# Shaping a minibinder against a putative quinol monooxygenase

The starting design is a 92-residue minibinder that lays its first and third helices against a putative quinol monooxygenase from Robiginitalea. Every structure, gain, loss and tie described here is computed rather than measured.

Target sequence: MKQLDATARFRIKPGQMEPFKKIAAQMIAAVQEKELGAGCLRYDWFYNEELSECLVREIYRDSAAVLQHMENVGPMLGQLLTISELSLQACGTPSEELKKASEGMAITYYHFEAGA

Starting binder: DDDDDDELKEQLIRFLRFFVKVLVAKVAKKPPSEETRKKLEEVLEELLKIVAKFAKEHGDGDVAEFVLELFTRIFEAVRKKIDAIEREDEEN

Here is the predicted structure of the unmutated complex.
């Protein structure tokens, strides 16, 4: 399955929710302008303020779209990583290129088995 | 705490490495030779060491702003390097 369906989980440092949301808004605007409806099929940000966590539900057409996304938002994601800890779960089969590039990151890949 | 800061710095270093790999993969028009790729990786590893040292020394500075600027500079440097390598390969 070439499509990649990912959930990013950010655990946000105390007192950093408002700065986090400001950077997130910039990322959403960039995706909306450059990627939504093309390489990016879903880009939704969900918050649990009590836990100081954010989940991002993302769907990309293929691994090339993921690489384009990282090019587009990488610096802003770098800013988020100064105030939060990130882990990712990705469903689908990454290209060898994406898999090699993402080695060392807190990313777990799950291959498709069956569905409805 | 100091432990939380160390974990975030290590996360940043791992992400910088990933971001650079993405740039090489995305902006190269054709795969660079293995020798050229190794040279790029060596330069990038040295840059990551410099970033890690600088992030350590900025205890209460605006690390996020510094990181944004440095990522932007790394992106432009990688693009320029890849363009130059591809230009040389086309001439040969």
């Amino acid at each position: 399955m070439k499509q990649l369906d990912a959930t990013a989980r950010f655990r946000i440092k105390p007192g950093q929710m408002e700065p986090f949301k400001k950077i997130a808004a910039q990322m959403i605007a960039a995706v909306q302008e450059k990627e939504l409806g093309a390489g990016c099929l879903r880009y939704d940000w969900f918050y649990n303020e009590e836990l100081s966590e954010c989940l991002v539900r993302e769907i990309y057409r293929d691994s090339a779209a993921v690489l384009q996304h990282m090019e587009n938002v990488g610096p802003m994601l770098g800013q988020l990583l100064t105030i939060s800890e990130l882990s990712l779960q990705a469903c689908g089969t990454p290209s060898e290129e994406l898999k090699k590039a993402s080695e060392g990151m807190a990313i777990t890949y799950y291959h498709f088995e069956a569905g409805a | 705490d100091d432990d939380d800061d160390d974990e975030l710095k290590e996360q940043l270093i791992r992400f910088l490495r990933f971001f650079v790999k993405v740039l090489v993969a995305k902006v190269a028009k054709k795969p660079p030779s293995e020798e050229t790729r190794k040279k790029l990786e060596e330069v990038l590893e040295e840059l990551l060491k410099i970033v890690a040292k600088f992030a350590k020394e900025h205890g209460d500075g605006d690390v996020a702003e510094f990181v944004l600027e440095l990522f932007t500079r790394i992106f432009e440097a990688v693009r320029k390097k890849i363009d130059a390598i591809e230009r040389e390969d086309e001439e040969n």

On the binder's first helix, Gln11 hydrogen-bonds to the target backbone, while Phe15, Phe18, Phe19 and Val22 rest on target helices. The third helix lies along target Glu71, Pro75, Gly78 and Gln79.

Each variant is compared with the baseline, the best design so far, and its substitutions carry forward only if it becomes the new baseline. Residues belong to the binder unless marked as the target's.

## 1. Positions 64 and 68

With alanine 64 changed to threonine and leucine 68 to glycine, affinity is predicted to increase. Thr64 hydrogen-bonds to target Thr82 and, through backbone, to target Gln79, while Gly68 largely gives up leucine's packing against target Pro75 and Gln79. Asp60 also gains polar contacts with target Lys13 and Gln16. Removing bulk may let the third helix settle into these bonds. This becomes the baseline.

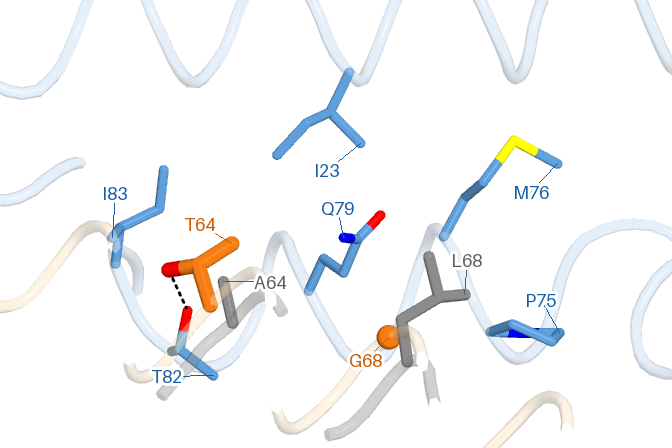
Alanine 64 to threonine and leucine 68 to glycine, with old side chains gray, new ones orange, and target residues including Pro75, Gln79 and Thr82 blue. The close-ups each come from a single predicted structure, whose polar contacts are dashed; the discussion ignores those that don't recur across predictions.

## 2. Positions 19 and 31

Per the model, changing phenylalanine 19 to tyrosine and proline 31 to leucine probably impairs recognition. Tyr19 still lies on target Gly74 and Pro75, but its hydroxyl gains no hydrogen bond, a possible burial cost. Loop position 31 stays off the interface, and Asp60 loses its polar contacts.

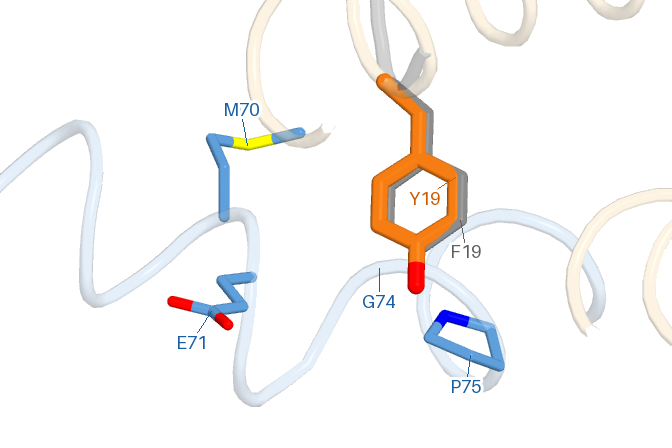
Phenylalanine 19 to tyrosine, beside target Gly74 and Pro75.

## 3. Positions 23 and 26

After leucine 23 changes to valine and lysine 26 to arginine, the binder is expected to hold on more tightly than the baseline. Arg26 trades a hydrogen bond to target Gln68 for a salt bridge with target Glu71, and also reaches target Leu67. Val23 makes no lasting contact. Arginine's guanidinium suits a carboxylate, though neither substitution is tested alone. Both enter the baseline.

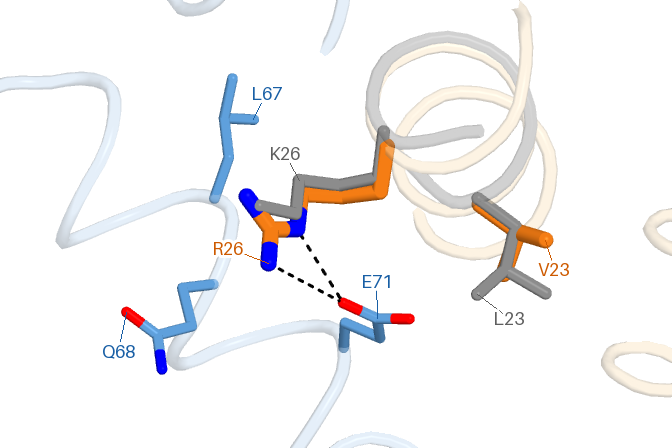
Lysine 26 to arginine and leucine 23 to valine, with target Leu67, Gln68 and Glu71.

## 4. Positions 12, 18 and 67

Given leucine 12 to phenylalanine, phenylalanine 18 to leucine and valine 67 to alanine, the model expects diminished binding. Phe12 adds contact with target Thr82, but Leu18 no longer reaches target Met70, and Ala67 exchanges target Gly78 and Thr82 for Gln79. The two smaller side chains may leave gaps.

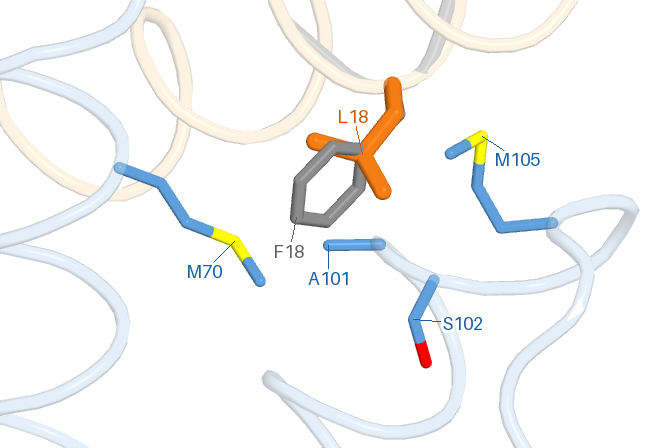
Phenylalanine 18 to leucine, among target Met70, Ala101, Ser102 and Met105.

## 5. Positions 15 and 22

This variant changes phenylalanine 15 to isoleucine and valine 22 to leucine; predicted binding is greatly diminished. Phe15 spans target Gly74, Leu77, Gly78, Leu81 and Met105, whereas Ile15 misses both glycines. Glycines leave a shallow patch on a helix, which a flat ring may cover better than a branched chain. Leu22 keeps valine's partners.

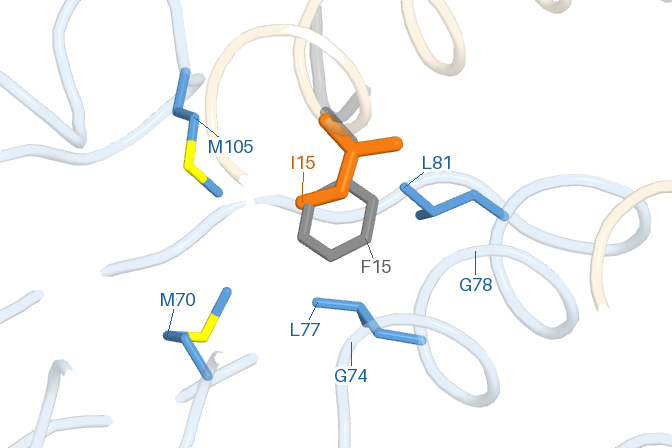
Phenylalanine 15 to isoleucine, near target Gly74, Leu77, Gly78 and Leu81.

## 6. Positions 15 and 18

With phenylalanine 15 changed to tyrosine and phenylalanine 18 to methionine, predicted affinity stays about the same. Tyr15 preserves the ring's packing and hydrogen-bonds to the backbone of target Gly74. Flexible Met18 loses target Ala101 but retains target Met70. The pair seems tolerated, and the baseline stands.

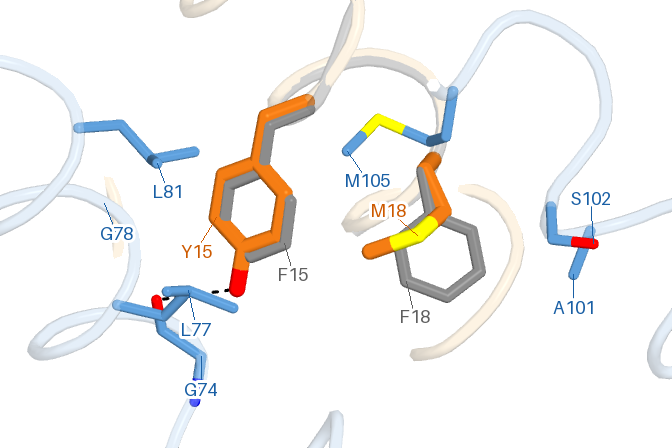
Phenylalanine 15 to tyrosine and phenylalanine 18 to methionine, with target Gly74, Ser102 and Met105.

## 7. Positions 12, 15 and 21

Per the model, changing leucine 12, phenylalanine 15 and lysine 21 all to arginine probably impairs recognition severely. No reliable bound arrangement emerges, so the new contacts are unknown. Burying charge where Phe15 meets nonpolar target residues is one plausible cost.

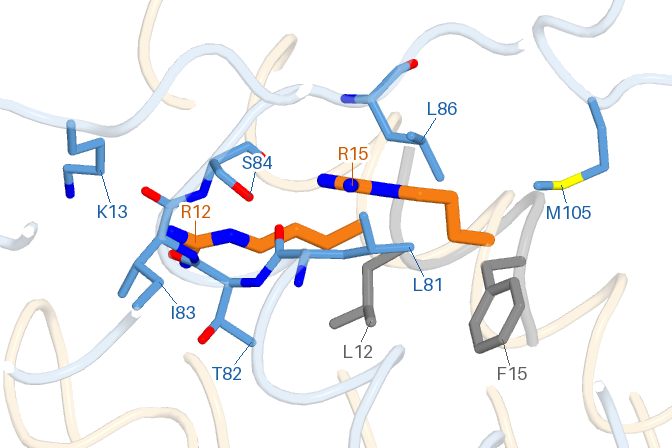
Phenylalanine 15 and leucine 12 to arginine, overlaid on the earlier design's pose near target Lys13, Leu81 and Met105.

## 8. Positions 8, 25 and 64

After leucine 8 changes to threonine, alanine 25 to arginine and threonine 64 to aspartate, the modelled binder holds on far more loosely. Thr8 hydrogen-bonds to target Lys13 but leaves target Ser84 and Glu85, and Arg25 forms a salt bridge with target Glu97. Asp64 loses the bonds to target Gln79 and Thr82. The new polar contacts apparently cannot repay these losses.

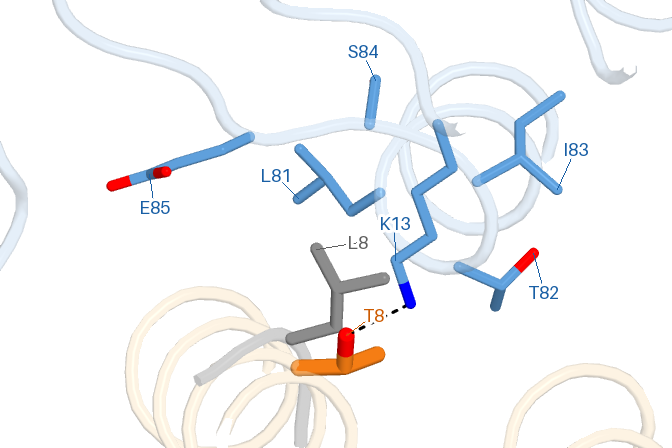
Leucine 8 to threonine, beside target Lys13, Thr82, Ser84 and Glu85.

## 9. Positions 11 and 15

This variant changes glutamine 11 to lysine and phenylalanine 15 to glycine; computed binding falls sharply. Gln11 hydrogen-bonds to the backbone of target Leu81, Ser84 and Leu86. Lys11 drops the last of these but forms a salt bridge with target Glu85. Gly15 gives up all the ring's packing, probably leaving a hollow.

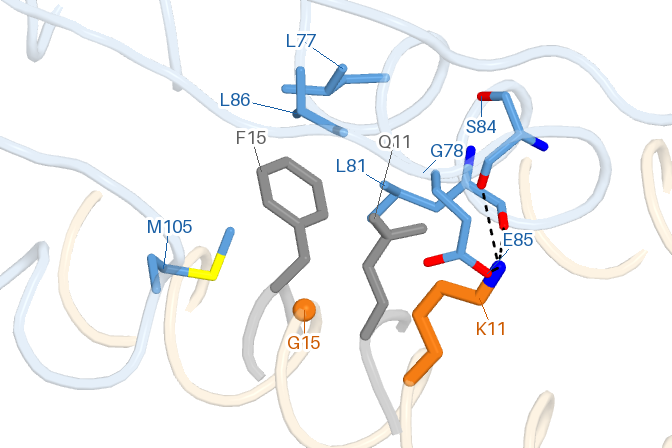
Glutamine 11 to lysine and phenylalanine 15 to glycine, with target Leu81, Glu85 and Leu86.

## 10. Positions 19 and 26

Given phenylalanine 19 to tryptophan and arginine 26 to histidine, the model expects weaker binding. Trp19 keeps its packing and adds a hydrogen bond to the backbone of target Met70. Shorter, mostly neutral His26 loses target Leu67 and replaces the salt bridge to target Glu71 with a hydrogen bond, which may outweigh that gain.

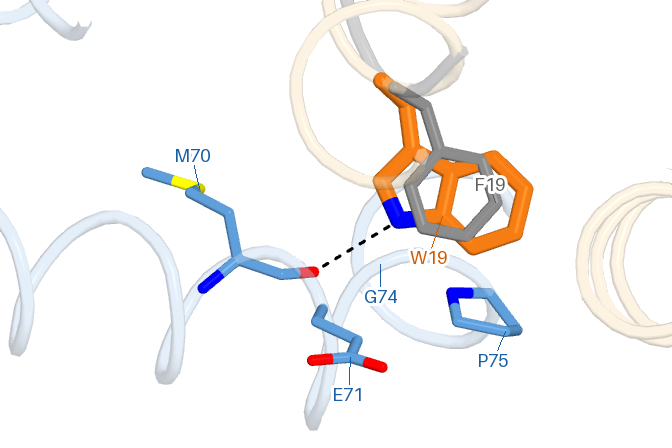
Phenylalanine 19 to tryptophan, near target Met70, Gly74 and Pro75.

## 11. Positions 11 and 68

With glutamine 11 changed to asparagine and glycine 68 to methionine, affinity is predicted to drop steeply. Asn11 has the same amide on a shorter chain and loses the backbone hydrogen bonds, suggesting that reach matters. Met68 touches target Pro75, Met76 and Gln79, but its bulk could prop the helices apart.

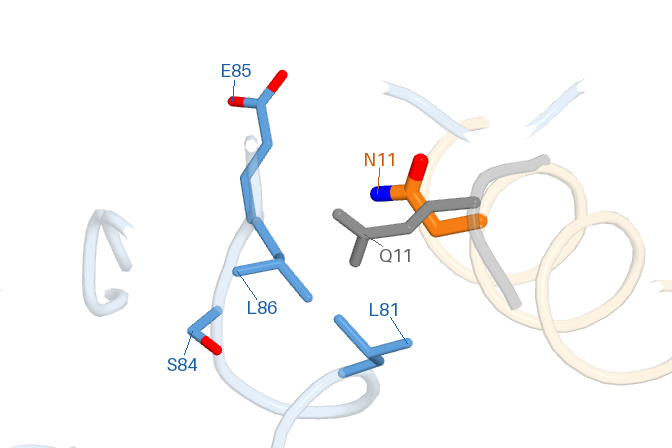
Glutamine 11 to asparagine, beside target Leu81, Ser84, Glu85 and Leu86.

## 12. Positions 25, 63 and 71

Per the model, changing alanine 25 to leucine, valine 63 to leucine and phenylalanine 71 to threonine probably enhances recognition. Leu25 keeps target Glu97 and adds target Leu67, while Leu63 turns a glancing contact with target Thr82 into packing. Thr71 retains target Pro75 but releases target Gly78. The longer nonpolar chains may fill out the interface's edges. All three enter the baseline.

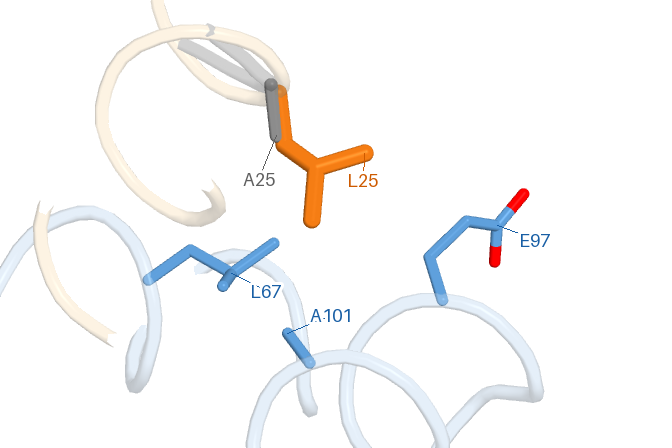
Alanine 25 to leucine, with target Leu67, Glu97 and Ala101.

## 13. Positions 15 and 71

After phenylalanine 15 and threonine 71 both change to leucine, the binder is expected to hold on much more loosely. Leu71 meets target Pro75 as threonine does. Leu15, like isoleucine, misses target Gly74 and Gly78, suggesting that hydrophobicity cannot replace the ring's shape.

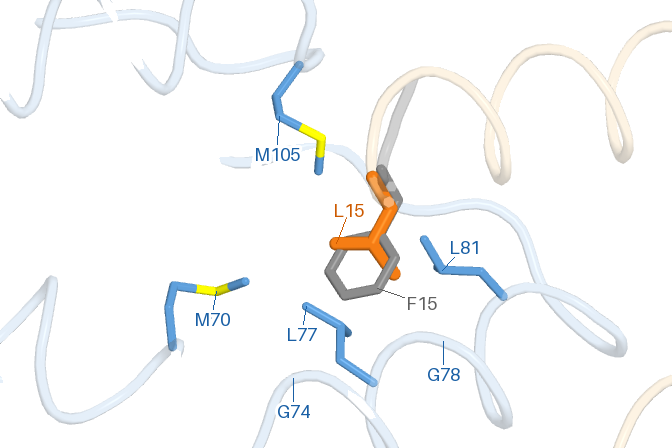
Phenylalanine 15 to leucine, among target Gly74, Gly78, Leu81 and Met105.

## 14. Positions 18 and 19

Given phenylalanine 18 to tryptophan and phenylalanine 19 to tyrosine, the model expects essentially unaltered binding. Trp18 leaves target Ala101 and hydrogen-bonds to target Ser102, while Tyr19 shifts from target Pro75 to Met70. Phe15 loses some packing, so gains and losses may cancel. The baseline stands.

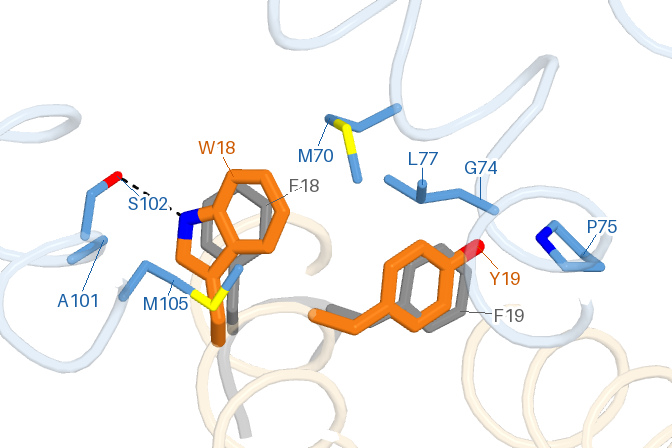
Phenylalanine 18 to tryptophan and phenylalanine 19 to tyrosine, with target Met70, Gly74 and Ser102.

## 15. Positions 15 and 19

This variant changes phenylalanine 15 to leucine and phenylalanine 19 to tyrosine; predicted binding is much diminished. Leu15 again misses target Gly74 and Gly78, and Tyr19 trades target Pro75 for Met70 and Glu71. Since Tyr19 is tolerated in variant 14, the missing ring is the likelier cause.

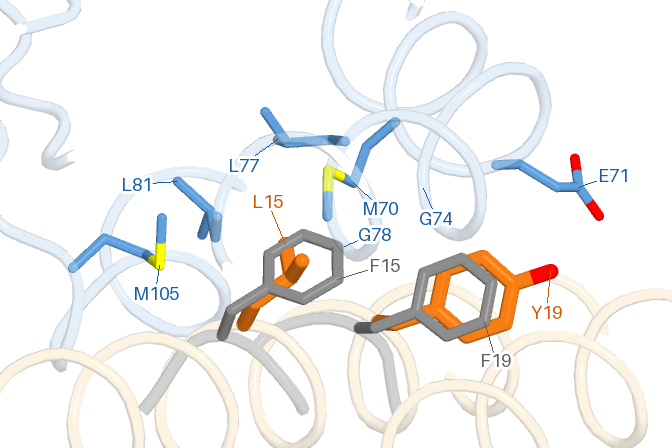
Phenylalanine 15 to leucine and phenylalanine 19 to tyrosine, near target Met70, Gly74 and Gly78.

## 16. Positions 19, 25 and 31

With phenylalanine 19 changed to tyrosine, leucine 25 to threonine and proline 31 to leucine, computed affinity decreases greatly. Tyr19 keeps the same partners, and Leu31 stays off the target. Smaller, more polar Thr25 loses target Leu67, possibly compounding the cost of the pair seen in variant 2.

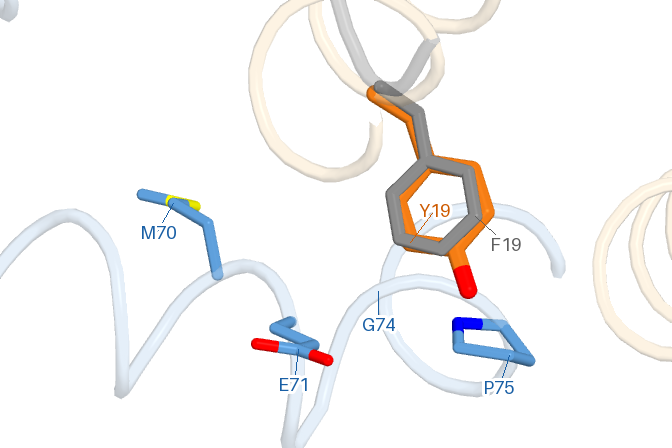
Phenylalanine 19 to tyrosine, with target Met70, Glu71, Gly74 and Pro75.

## 17. Positions 11 and 18

Per the model, changing glutamine 11 to leucine and phenylalanine 18 to tryptophan probably impairs recognition severely. Leu11 still touches target Leu81, but its side chain cannot form hydrogen bonds. Trp18, here bonded to the backbone of target Ala101, is tolerated in variant 14, which points toward the lost amide.

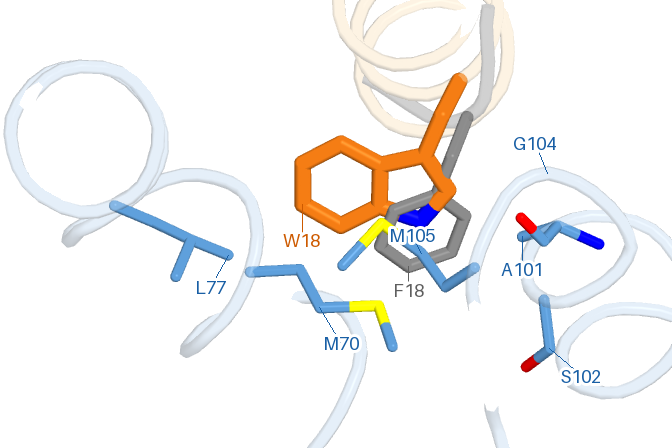
Phenylalanine 18 to tryptophan, among target Met70, Leu77, Ala101 and Met105.

## What this target wants

The best design is variant 12, predicted to bind far better than the start. It carries Val23, Leu25, Arg26, Leu63, Thr64, Gly68 and Thr71.

Final binder: DDDDDDELKEQLIRFLRFFVKVVVLRVAKKPPSEETRKKLEEVLEELLKIVAKFAKEHGDGDLTEFVGELTTRIFEAVRKKIDAIEREDEEN

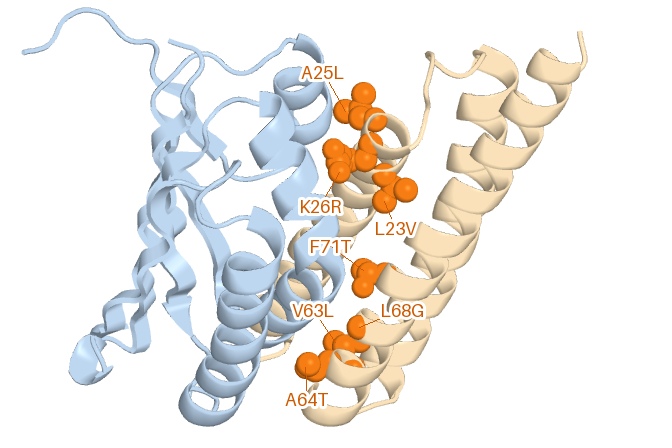
The final complex, with the target pale blue, the binder pale orange and side chains that differ from the start as orange spheres.

Because substitutions always come in groups, each position's role is an inference. The predictions most consistently favor an aromatic ring at position 15, over target Gly74 and Gly78, and glutamine at 11, reaching the backbone of target Leu81, Ser84 and Leu86. Position 18 appears to accept large nonpolar side chains that reach target Met70, while no variant replacing Phe19 improves on its baseline.

Around this core, the predictions favor arginine at 26 against target Glu71, leucines at 25 and 63, and threonine at 64 paired with glycine at 68. They disfavor branched, charged or absent side chains at 15, shortening or replacing the amide side chain at 11, aspartate at 64 and bulk at 68.